Editing a nanobody against a TonB C-terminal domain-containing protein

The target is a TonB C-terminal domain-containing protein from a Chitinophagaceae bacterium.

Target sequence: MKRQKLKRPPVQHRTRKVGELVEAVHQWPEFPGGGDVFMKYLDKVGKDVGEFLPKGVTKAYVQVEFIVDKDGVPVNFKILKGVKEGEELEDELIIRMEDMGTWKPALLHGKPVAKKMIQTITVEKP

Starting nanobody, numbered sequentially along the chain: QVQLVESGGGLVQPGRSLRLSCAASGYAVSVLSSAWYRQAPGKQRELVASITTLDRIRYADSVKGRFTISRDNGKNTVYLQMNSLKPEDTAVYYCNVRSKKYWGQGTQVTVSS

Predicted structure:
């Protein structure tokens, strides 16, 4: 899997479900269909939520953090960098990205582990 | 496997209250967004309330000030407190976890004299 633009994720406190994290992995999580399909997914979701951009804004960048858990489920979405007056946009983006399907989880020593992901989403009106 | 079970619907008079519950299993309600939708006969299903993983809450305009969504992580349950019920609130109410397209079976709320 190609390395995406990653930033060092913050250490998470005591999430009791699949939210336990490792900083380093041998194999990164893989979106269904691979990285090129993921890039197309990101482009599509950014356009799909474009109608929720604040008035007068035609393009913005939203930085999203989420966890791919050990079962490959994307959970625990957070907005790291948002859009001024963009709470509706941010919420719509999270809700849609929760539905992006089941990933191949990250591996450490051959075992699936939870891994934090950071993505920048380009949001634009169609 | 994710399962959602709604309860708390019924027949009530206008002005009364009901509390709907959505008991979840197979995931923690804290890590995914939850929503309540409703559908009246012959109408499209509409969003009533949602709560995201950022704890931001949204309501349909028609229910603002009367309905409250909440979640109890200890009971793994999402609630919809419905006060000052009106005949226009009559519908089947569904709870939903958005990322997995999971829906409960629905619970009927009927507000009538």
């Amino acid at each position: 899997m190609k390395r995406q633009k990653l930033k060092r994720p913050p250490v998470q406190h005591r999430t009791r479900k699949v939210g336990e994290l490792v900083e380093a992995v041998h194999q990164w999580p893989e979106f269904p269909g691979g990285g090129d399909v993921f890039m197309k997914y990101l482009d599509k979701v950014g356009k799909d939520v474009g109608e929720f951009l604040p008035k007068g804004v035609t393009k913005a960048y939203v930085q999203v953090e989420f966890i791919v858990d050990k079962d490959g489920v994307p959970v625990n979405f957070k907005i790291l960098k948002g859009v001024k007056e963009g709470e509706e946009l941010e919420d719509e983006l999270i809700i849609r990205m929760e539905d992006m399907g089941t990933w191949k989880p990250a591996l450490l020593h051959g075992k699936p582990v939870a891994k934090k992901m950071i993505q920048t989403i380009t949001v634009e009106k169609p | 496997q994710v399962q959602l079970v709604e309860s708390g619907g019924g027949l009530v008079q206008p002005g009364r209250s009901l509390r709907l519950s959505c008991a979840a299993s197979g995931y923690a309600v804290s890590v995914l967004s939850s929503a309540w939708y409703r559908q009246a006969p012959g109408k499209q299903r509409e969003l009533v309330a949602s709560i995201t993983t950022l704890d931001r809450i949204r309501y349909a305009d028609s229910v603002k000030g009367r309905f409250t969504i909440s979640r109890d992580n200890g009971k793994n349950t999402v609630y919809l407190q419905m006060n000052s019920l009106k005949p226009e609130d009559t519908a089947v109410y569904y709870c939903n976890v958005r990322s997995k397209k999971y829906w409960g079976q629905g619970t009927q709320v009927t507000v009538s004299s």

All structures here are predictions, and every effect on binding is computed from the modelled interface rather than measured.

Round 1. Changing the nanobody's Leu32 to Phe and Thr53 to Val is predicted to weaken binding greatly. In the starting design, our first reference, Leu32 rests against target Val75 and Glu98, while Thr53 hydrogen-bonds to the backbone of target Phe77. Valine lacks the hydroxyl for that bond, but the variant cannot be placed reliably, leaving the cause open.

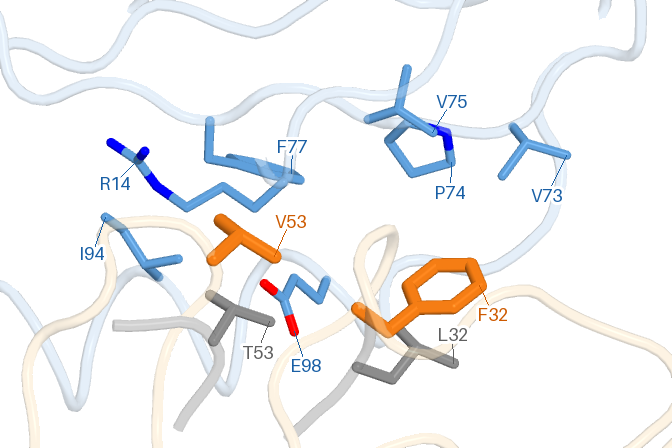
Leu32 to Phe and Thr53 to Val near target Val75 and Phe77, with old side chains gray, new ones orange and target residues blue. Only one of the repeated predictions is pictured each time, with dashes for its possible hydrogen bonds; the text follows the consensus of the predictions, so the two can differ.

Round 2. Thr53 to Val, Leu54 to Thr and Ser99 to Gly together rank far worse, with no dependable binding position. The reference's Leu54 lies against target Lys78 and Ile94, and a shorter, more polar threonine may cover that surface poorly.

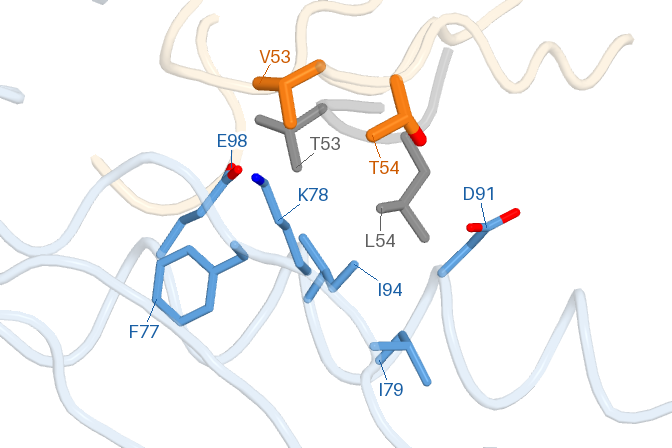
Leu54 to Thr and Thr53 to Val, overlaid on the reference pose by target Phe77, Lys78 and Ile94.

Round 3. Gly26 to Thr with Leu54 to Glu is predicted to be strongly deleterious. Gly26 has no consistent contact to lose, whereas glutamate would bring a negative charge beside the target's hydrophobic Ile94, on an acidic helix. That mismatch is plausible, though the model is too uncertain to show it.

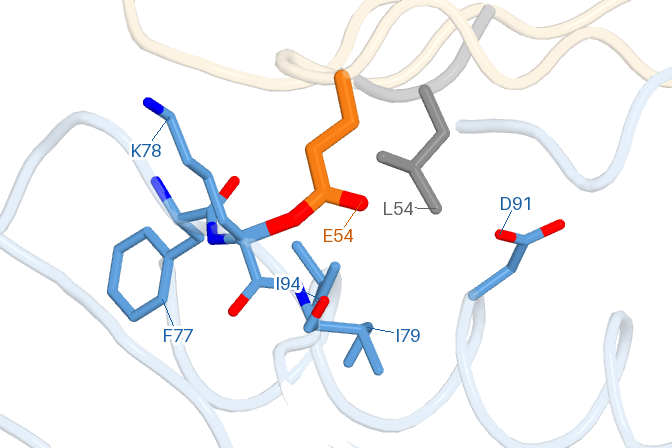
Leu54 to Glu beside target Lys78, Asp91 and Ile94.

Round 4. With Leu32 to Phe and Thr52 to Glu, predicted binding is much weaker, and no clear docking emerges. Thr52 sits against target Asp91, so a glutamate there may be repelled, although the two edits cannot be separated. The starting design remains the reference.

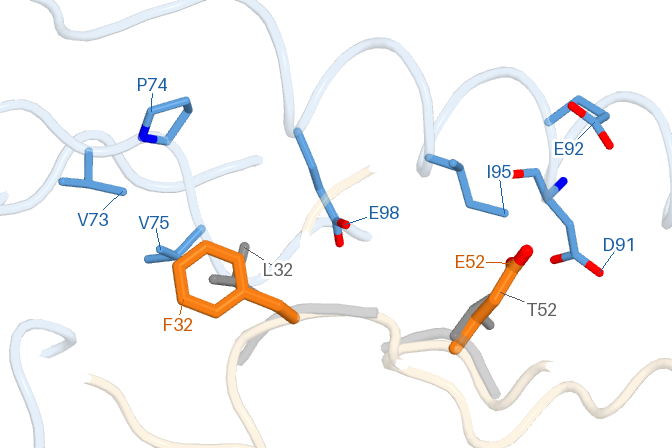
Leu32 to Phe and Thr52 to Glu, overlaid on the reference pose near target Val75 and Asp91.

Round 5. Thr53 to Val with Ser99 to Gly is predicted to be beneficial and becomes the reference. Val53 trades the hydrogen bond to target Phe77 for nonpolar contact with it, Gly99 only grazes the helix as serine did, and binder Val31 gains contact with target Lys17. Round 2 differs only by Leu54 to Thr, which marks that edit as harmful in this background.

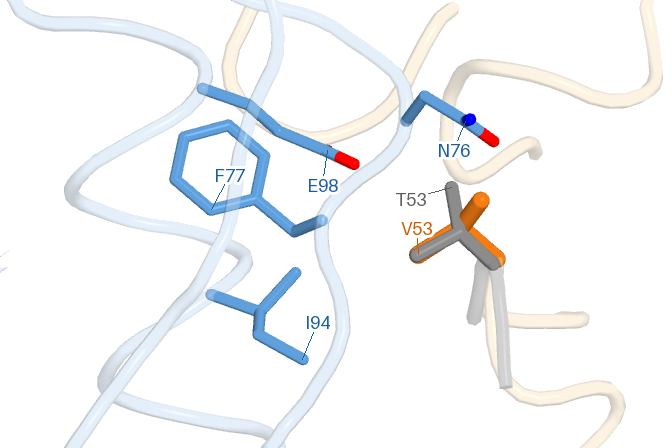
Thr53 to Val beside target Asn76 and Phe77.

Round 6. Leu32 to Phe plus Lys101 to Arg ranks far better, and both edits are kept. The larger ring spans Val73 and Val75 on a target strand. Where lysine only brushed target Asp99, Arg101 forms a salt bridge with it and hydrogen-bonds to the backbones of Asp99 and Met100. Binder Tyr27 gains a hydrogen bond to target Asp69, while contacts with target Lys17 disappear. Phe32 and Val53 fared badly together in round 1, so their value appears to depend on the CDR3 loop, which now carries Gly99 and Arg101.

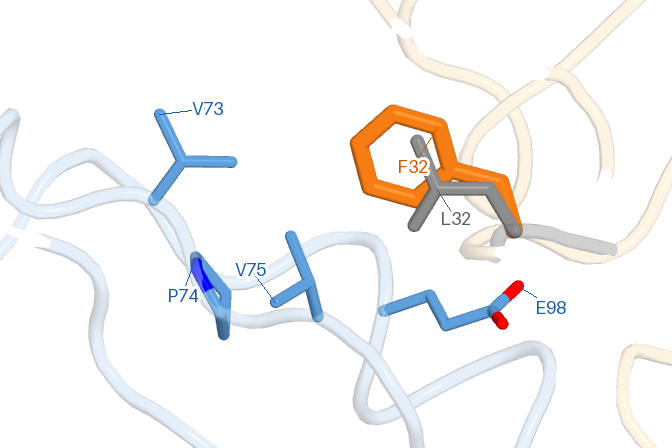
Leu32 to Phe near target Val73 and Val75, with the old binder overlaid on the new pose.

Round 7. A variant with Arg98 to Leu and Arg101 to Ser is expected to be a far weaker binder. Between them, these arginines hydrogen-bond to the target backbone from Glu98 to Met100 and pair with Asp99. Neither replacement offers their reach or positive charge, which may explain why the model finds no convincing fit.

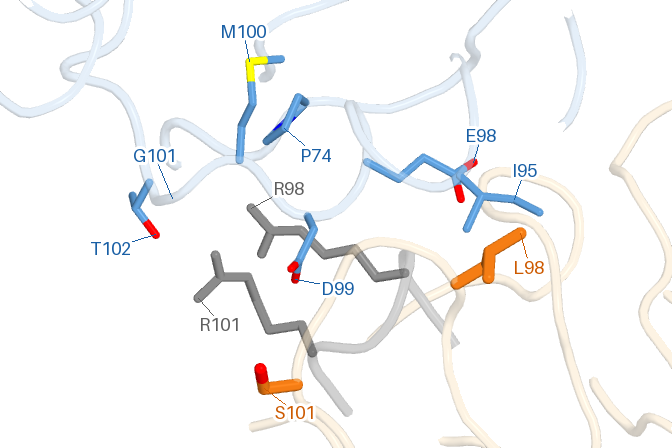
Arg98 to Leu and Arg101 to Ser, overlaid on the reference pose by target Glu98, Asp99 and Met100.

Round 8. Thr52 to Leu, Leu54 to Thr and Lys100 to Arg are predicted to strengthen binding greatly, giving a new reference. Leu52 keeps contact with target Asp91 but not Ile95, Thr54 largely withdraws from target Ile94, and Arg100 only skims target Glu92 and Asp99. Binder Val53 adds contact with target Asn76. These shifts do not explain so large a gain, and Thr54, harmful earlier, may simply be tolerated in this company.

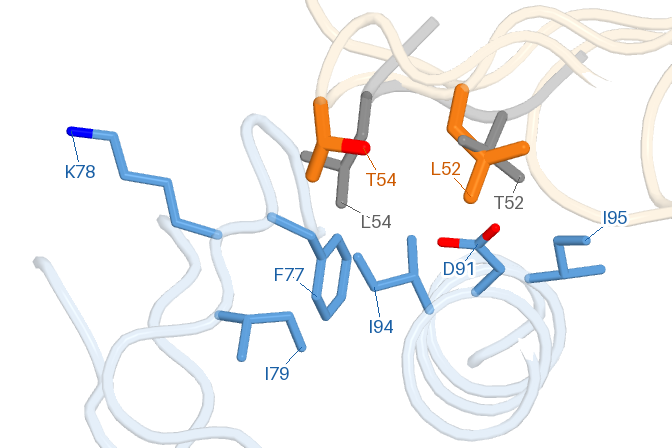
Leu54 to Thr and Thr52 to Leu near target Asp91, Ile94 and Ile95.

Round 9. Ser30 to Phe with Gly99 to Asn ranks far worse. Binder position 30 stays peripheral. Asn99 engages target Ile95 but gives up glycine's backbone hydrogen bond to target Glu98. In the CDR1 loop, Gly26 and Tyr27 lose their bonds to target Arg16 and Asp69, suggesting that the new contacts come at a cost across the interface.

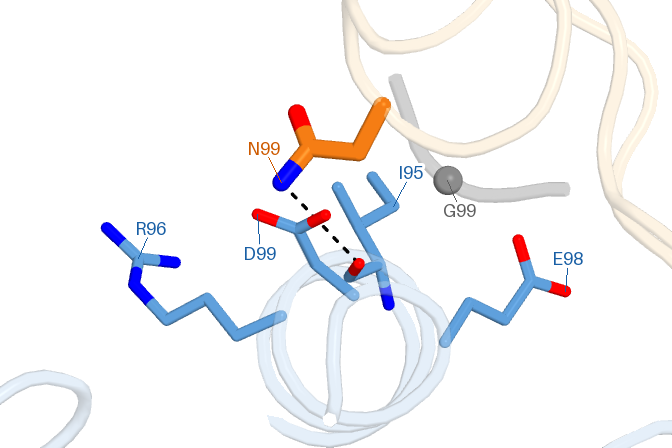
Gly99 to Asn beside target Ile95 and Glu98.

Round 10. Predicted binding is far weaker after Ser33 to Asn and Arg98 to Val, and the nanobody's placement becomes uncertain. Both original residues hydrogen-bond to target Glu98. Valine's side chain cannot do so and asparagine may not fit serine's space, so the pair probably disrupts this polar anchor.

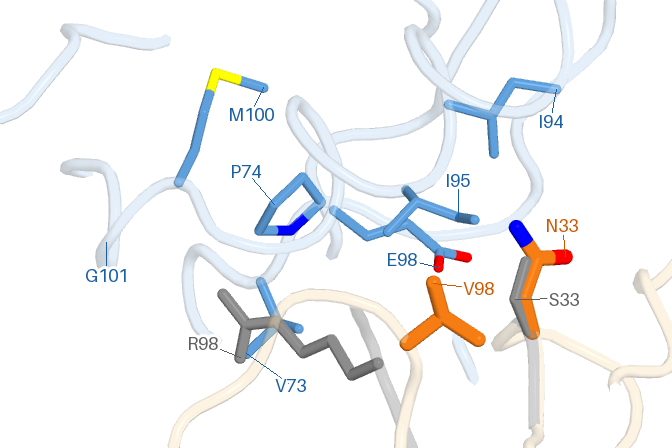
Arg98 to Val and Ser33 to Asn, overlaid on the reference pose around target Pro74 and Glu98.

Round 11. Gly99 to Ser with Arg100 to Gly is predicted to be neutral, so the reference stands. Ser99 still hydrogen-bonds to target Glu98 and also meets Ile95, while Arg100 had little contact to lose. Binder Arg56 drops its salt bridge to target Glu90, but Leu52 gains contact with target Ile95, perhaps balancing it.

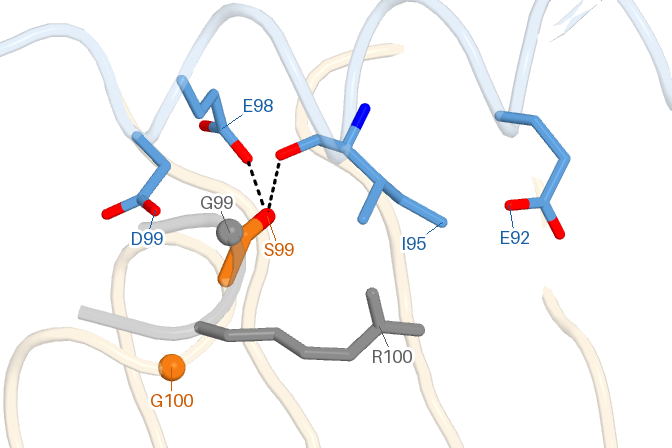
Gly99 to Ser and Arg100 to Gly near target Ile95, Glu98 and Asp99.

Round 12. Arg56 to Lys and Gly99 to Phe are predicted to weaken binding. Arginine's broad charged tip bridges target Glu90 and Asp91, whereas lysine holds only Asp91. Phe99 leans on target Ile95 but loses the bond to Glu98. Either loss could account for the decline.

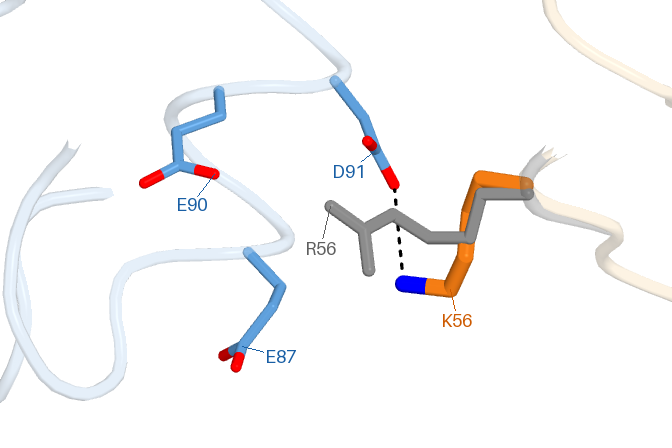
Arg56 to Lys facing target Glu87, Glu90 and Asp91.

Round 13. Tyr27 to Ile with Val31 to Asn ranks about the same and is not kept. Ile27 gives up tyrosine's contacts with target Arg16, Asp69 and Val73. Asn31 preserves the backbone pairing with target Asn76, which needs no particular side chain. New contacts, from binder Phe32 to target Glu98 and binder Arg100 to target Ile95, may offset the loss.

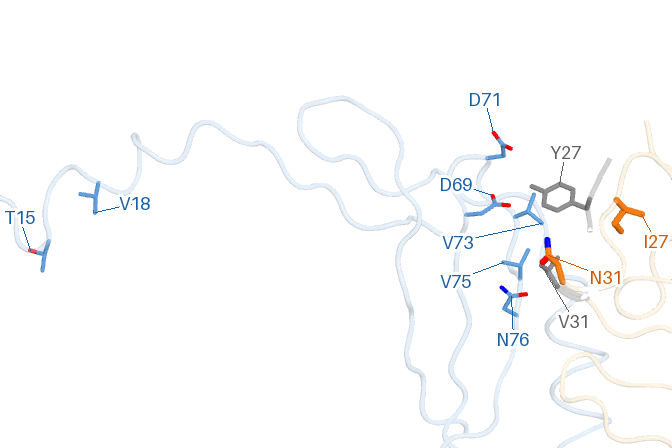
Val31 to Asn and Tyr27 to Ile near target Asp69, Val75 and Asn76.

Round 14. Gly26 to Tyr plus Arg56 to His is predicted to be highly deleterious, leaving no trustworthy complex. A bulky residue might disturb Gly26's backbone bond to target Arg16. Histidine, shorter and mostly uncharged, is also unlikely to replace arginine's salt bridges to the acidic helix.

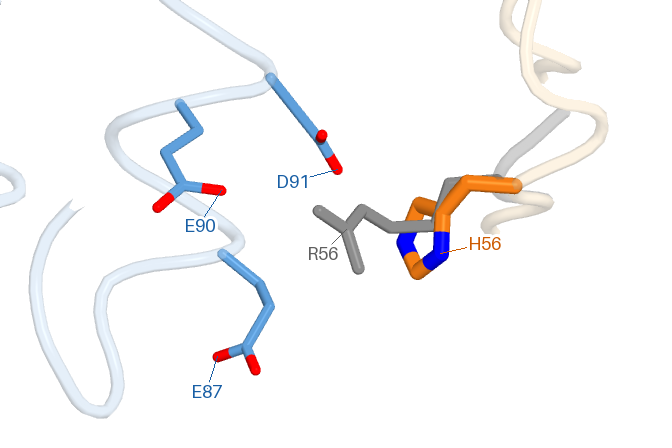
Arg56 to His, overlaid on the reference pose by target Glu87, Glu90 and Asp91.

Round 15. Combining Ser33 to Asp, Leu52 to Phe and Val53 to Tyr ranks far worse. Aspartate would face target Glu98 with a like charge, and the rings could crowd target Asp91 and Phe77. Without a reliable model of the variant, these remain guesses.

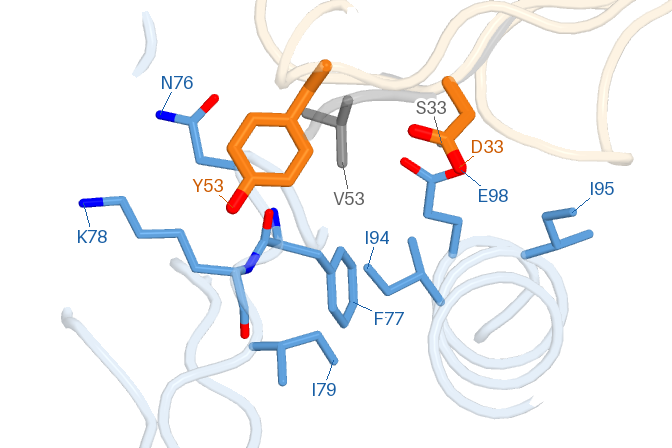
Val53 to Tyr and Ser33 to Asp, overlaid on the reference pose near target Phe77 and Glu98.

Round 16. With Tyr27 to Met and Thr54 to Ile, the nanobody is expected to be a weaker binder. Met27 makes no lasting contact, Gly26 loses its bond to target Arg16, and Ile54 only brushes target Phe77 and Lys78. Round 13 absorbed similar losses, so removing tyrosine does not by itself explain the result.

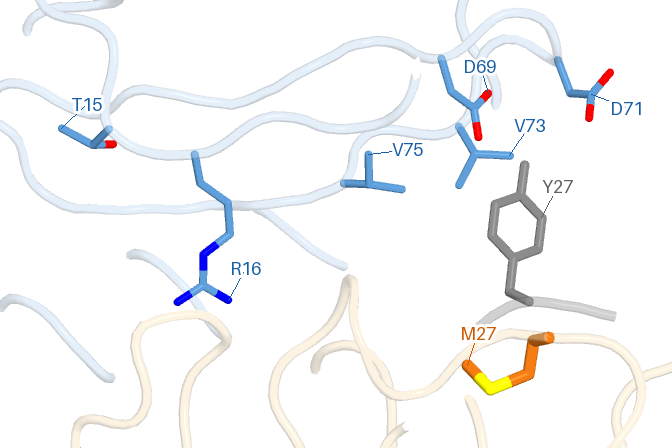
Tyr27 to Met near target Arg16, Asp69 and Val73.

Round 17. Tyr27 to Arg, Ser30 to Tyr and Phe32 to Leu make predicted binding much weaker. Arg27 forms salt bridges with target Asp69 and Asp71, and Tyr30 stays at the edge. However, Leu32 no longer reaches target Val73, and Gly26 loses its bond to target Arg16. The new charge pairs apparently cannot make up for the other changes.

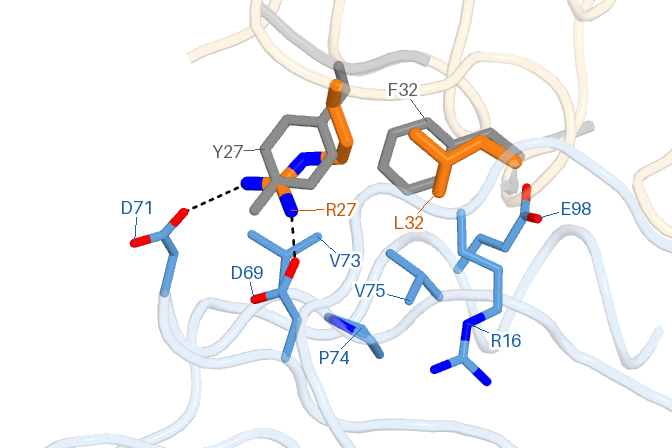
Tyr27 to Arg and Phe32 to Leu near target Asp69, Asp71, Val73 and Val75.

The best design overall comes from round 8. It carries Phe32, Leu52, Val53, Thr54, Gly99, Arg100 and Arg101, ranks far better than the start, and has a confidently predicted interface.

Final sequence: QVQLVESGGGLVQPGRSLRLSCAASGYAVSVFSSAWYRQAPGKQRELVASILVTDRIRYADSVKGRFTISRDNGKNTVYLQMNSLKPEDTAVYYCNVRGRRYWGQGTQVTVSS

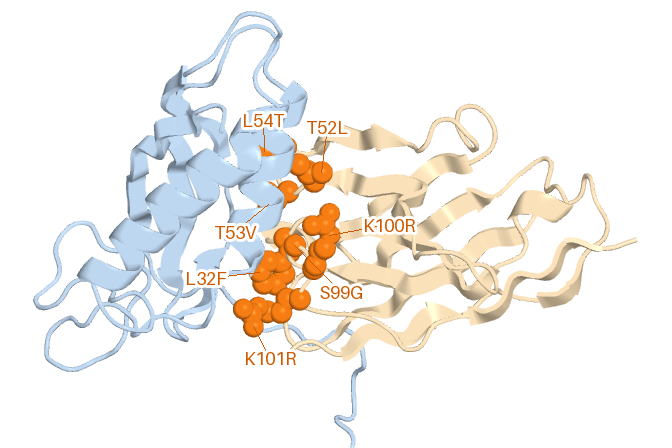
The final complex, with the target pale blue, the binder pale orange and side chains that differ from the start as orange spheres.

The predictions favor a binder that meets the target's acidic helix with arginines. Binder Arg56 and Arg58 pair with the acids around target Asp91, while Arg98 and Arg101 hold the helix end from target Glu98 to Met100. Small residues complete the hydrogen bonding to target Glu98: serine at binder position 33, and glycine or possibly serine at 99.

Beside the helix, the models favor nonpolar contact, with binder Phe32 across target Val73 and Val75 and binder Val53 against target Phe77, provided the CDR3 loop supports them. Binder positions 26 and 31 contribute backbone hydrogen bonds. Tyr27 adds contacts but is replaceable in at least one combination.

The edits to avoid, judging from variants that each carry several, are acidic residues at binder positions 33, 52 and 54, side chains larger than serine at 99, and shorter replacements for the arginines at 56, 98 and 101.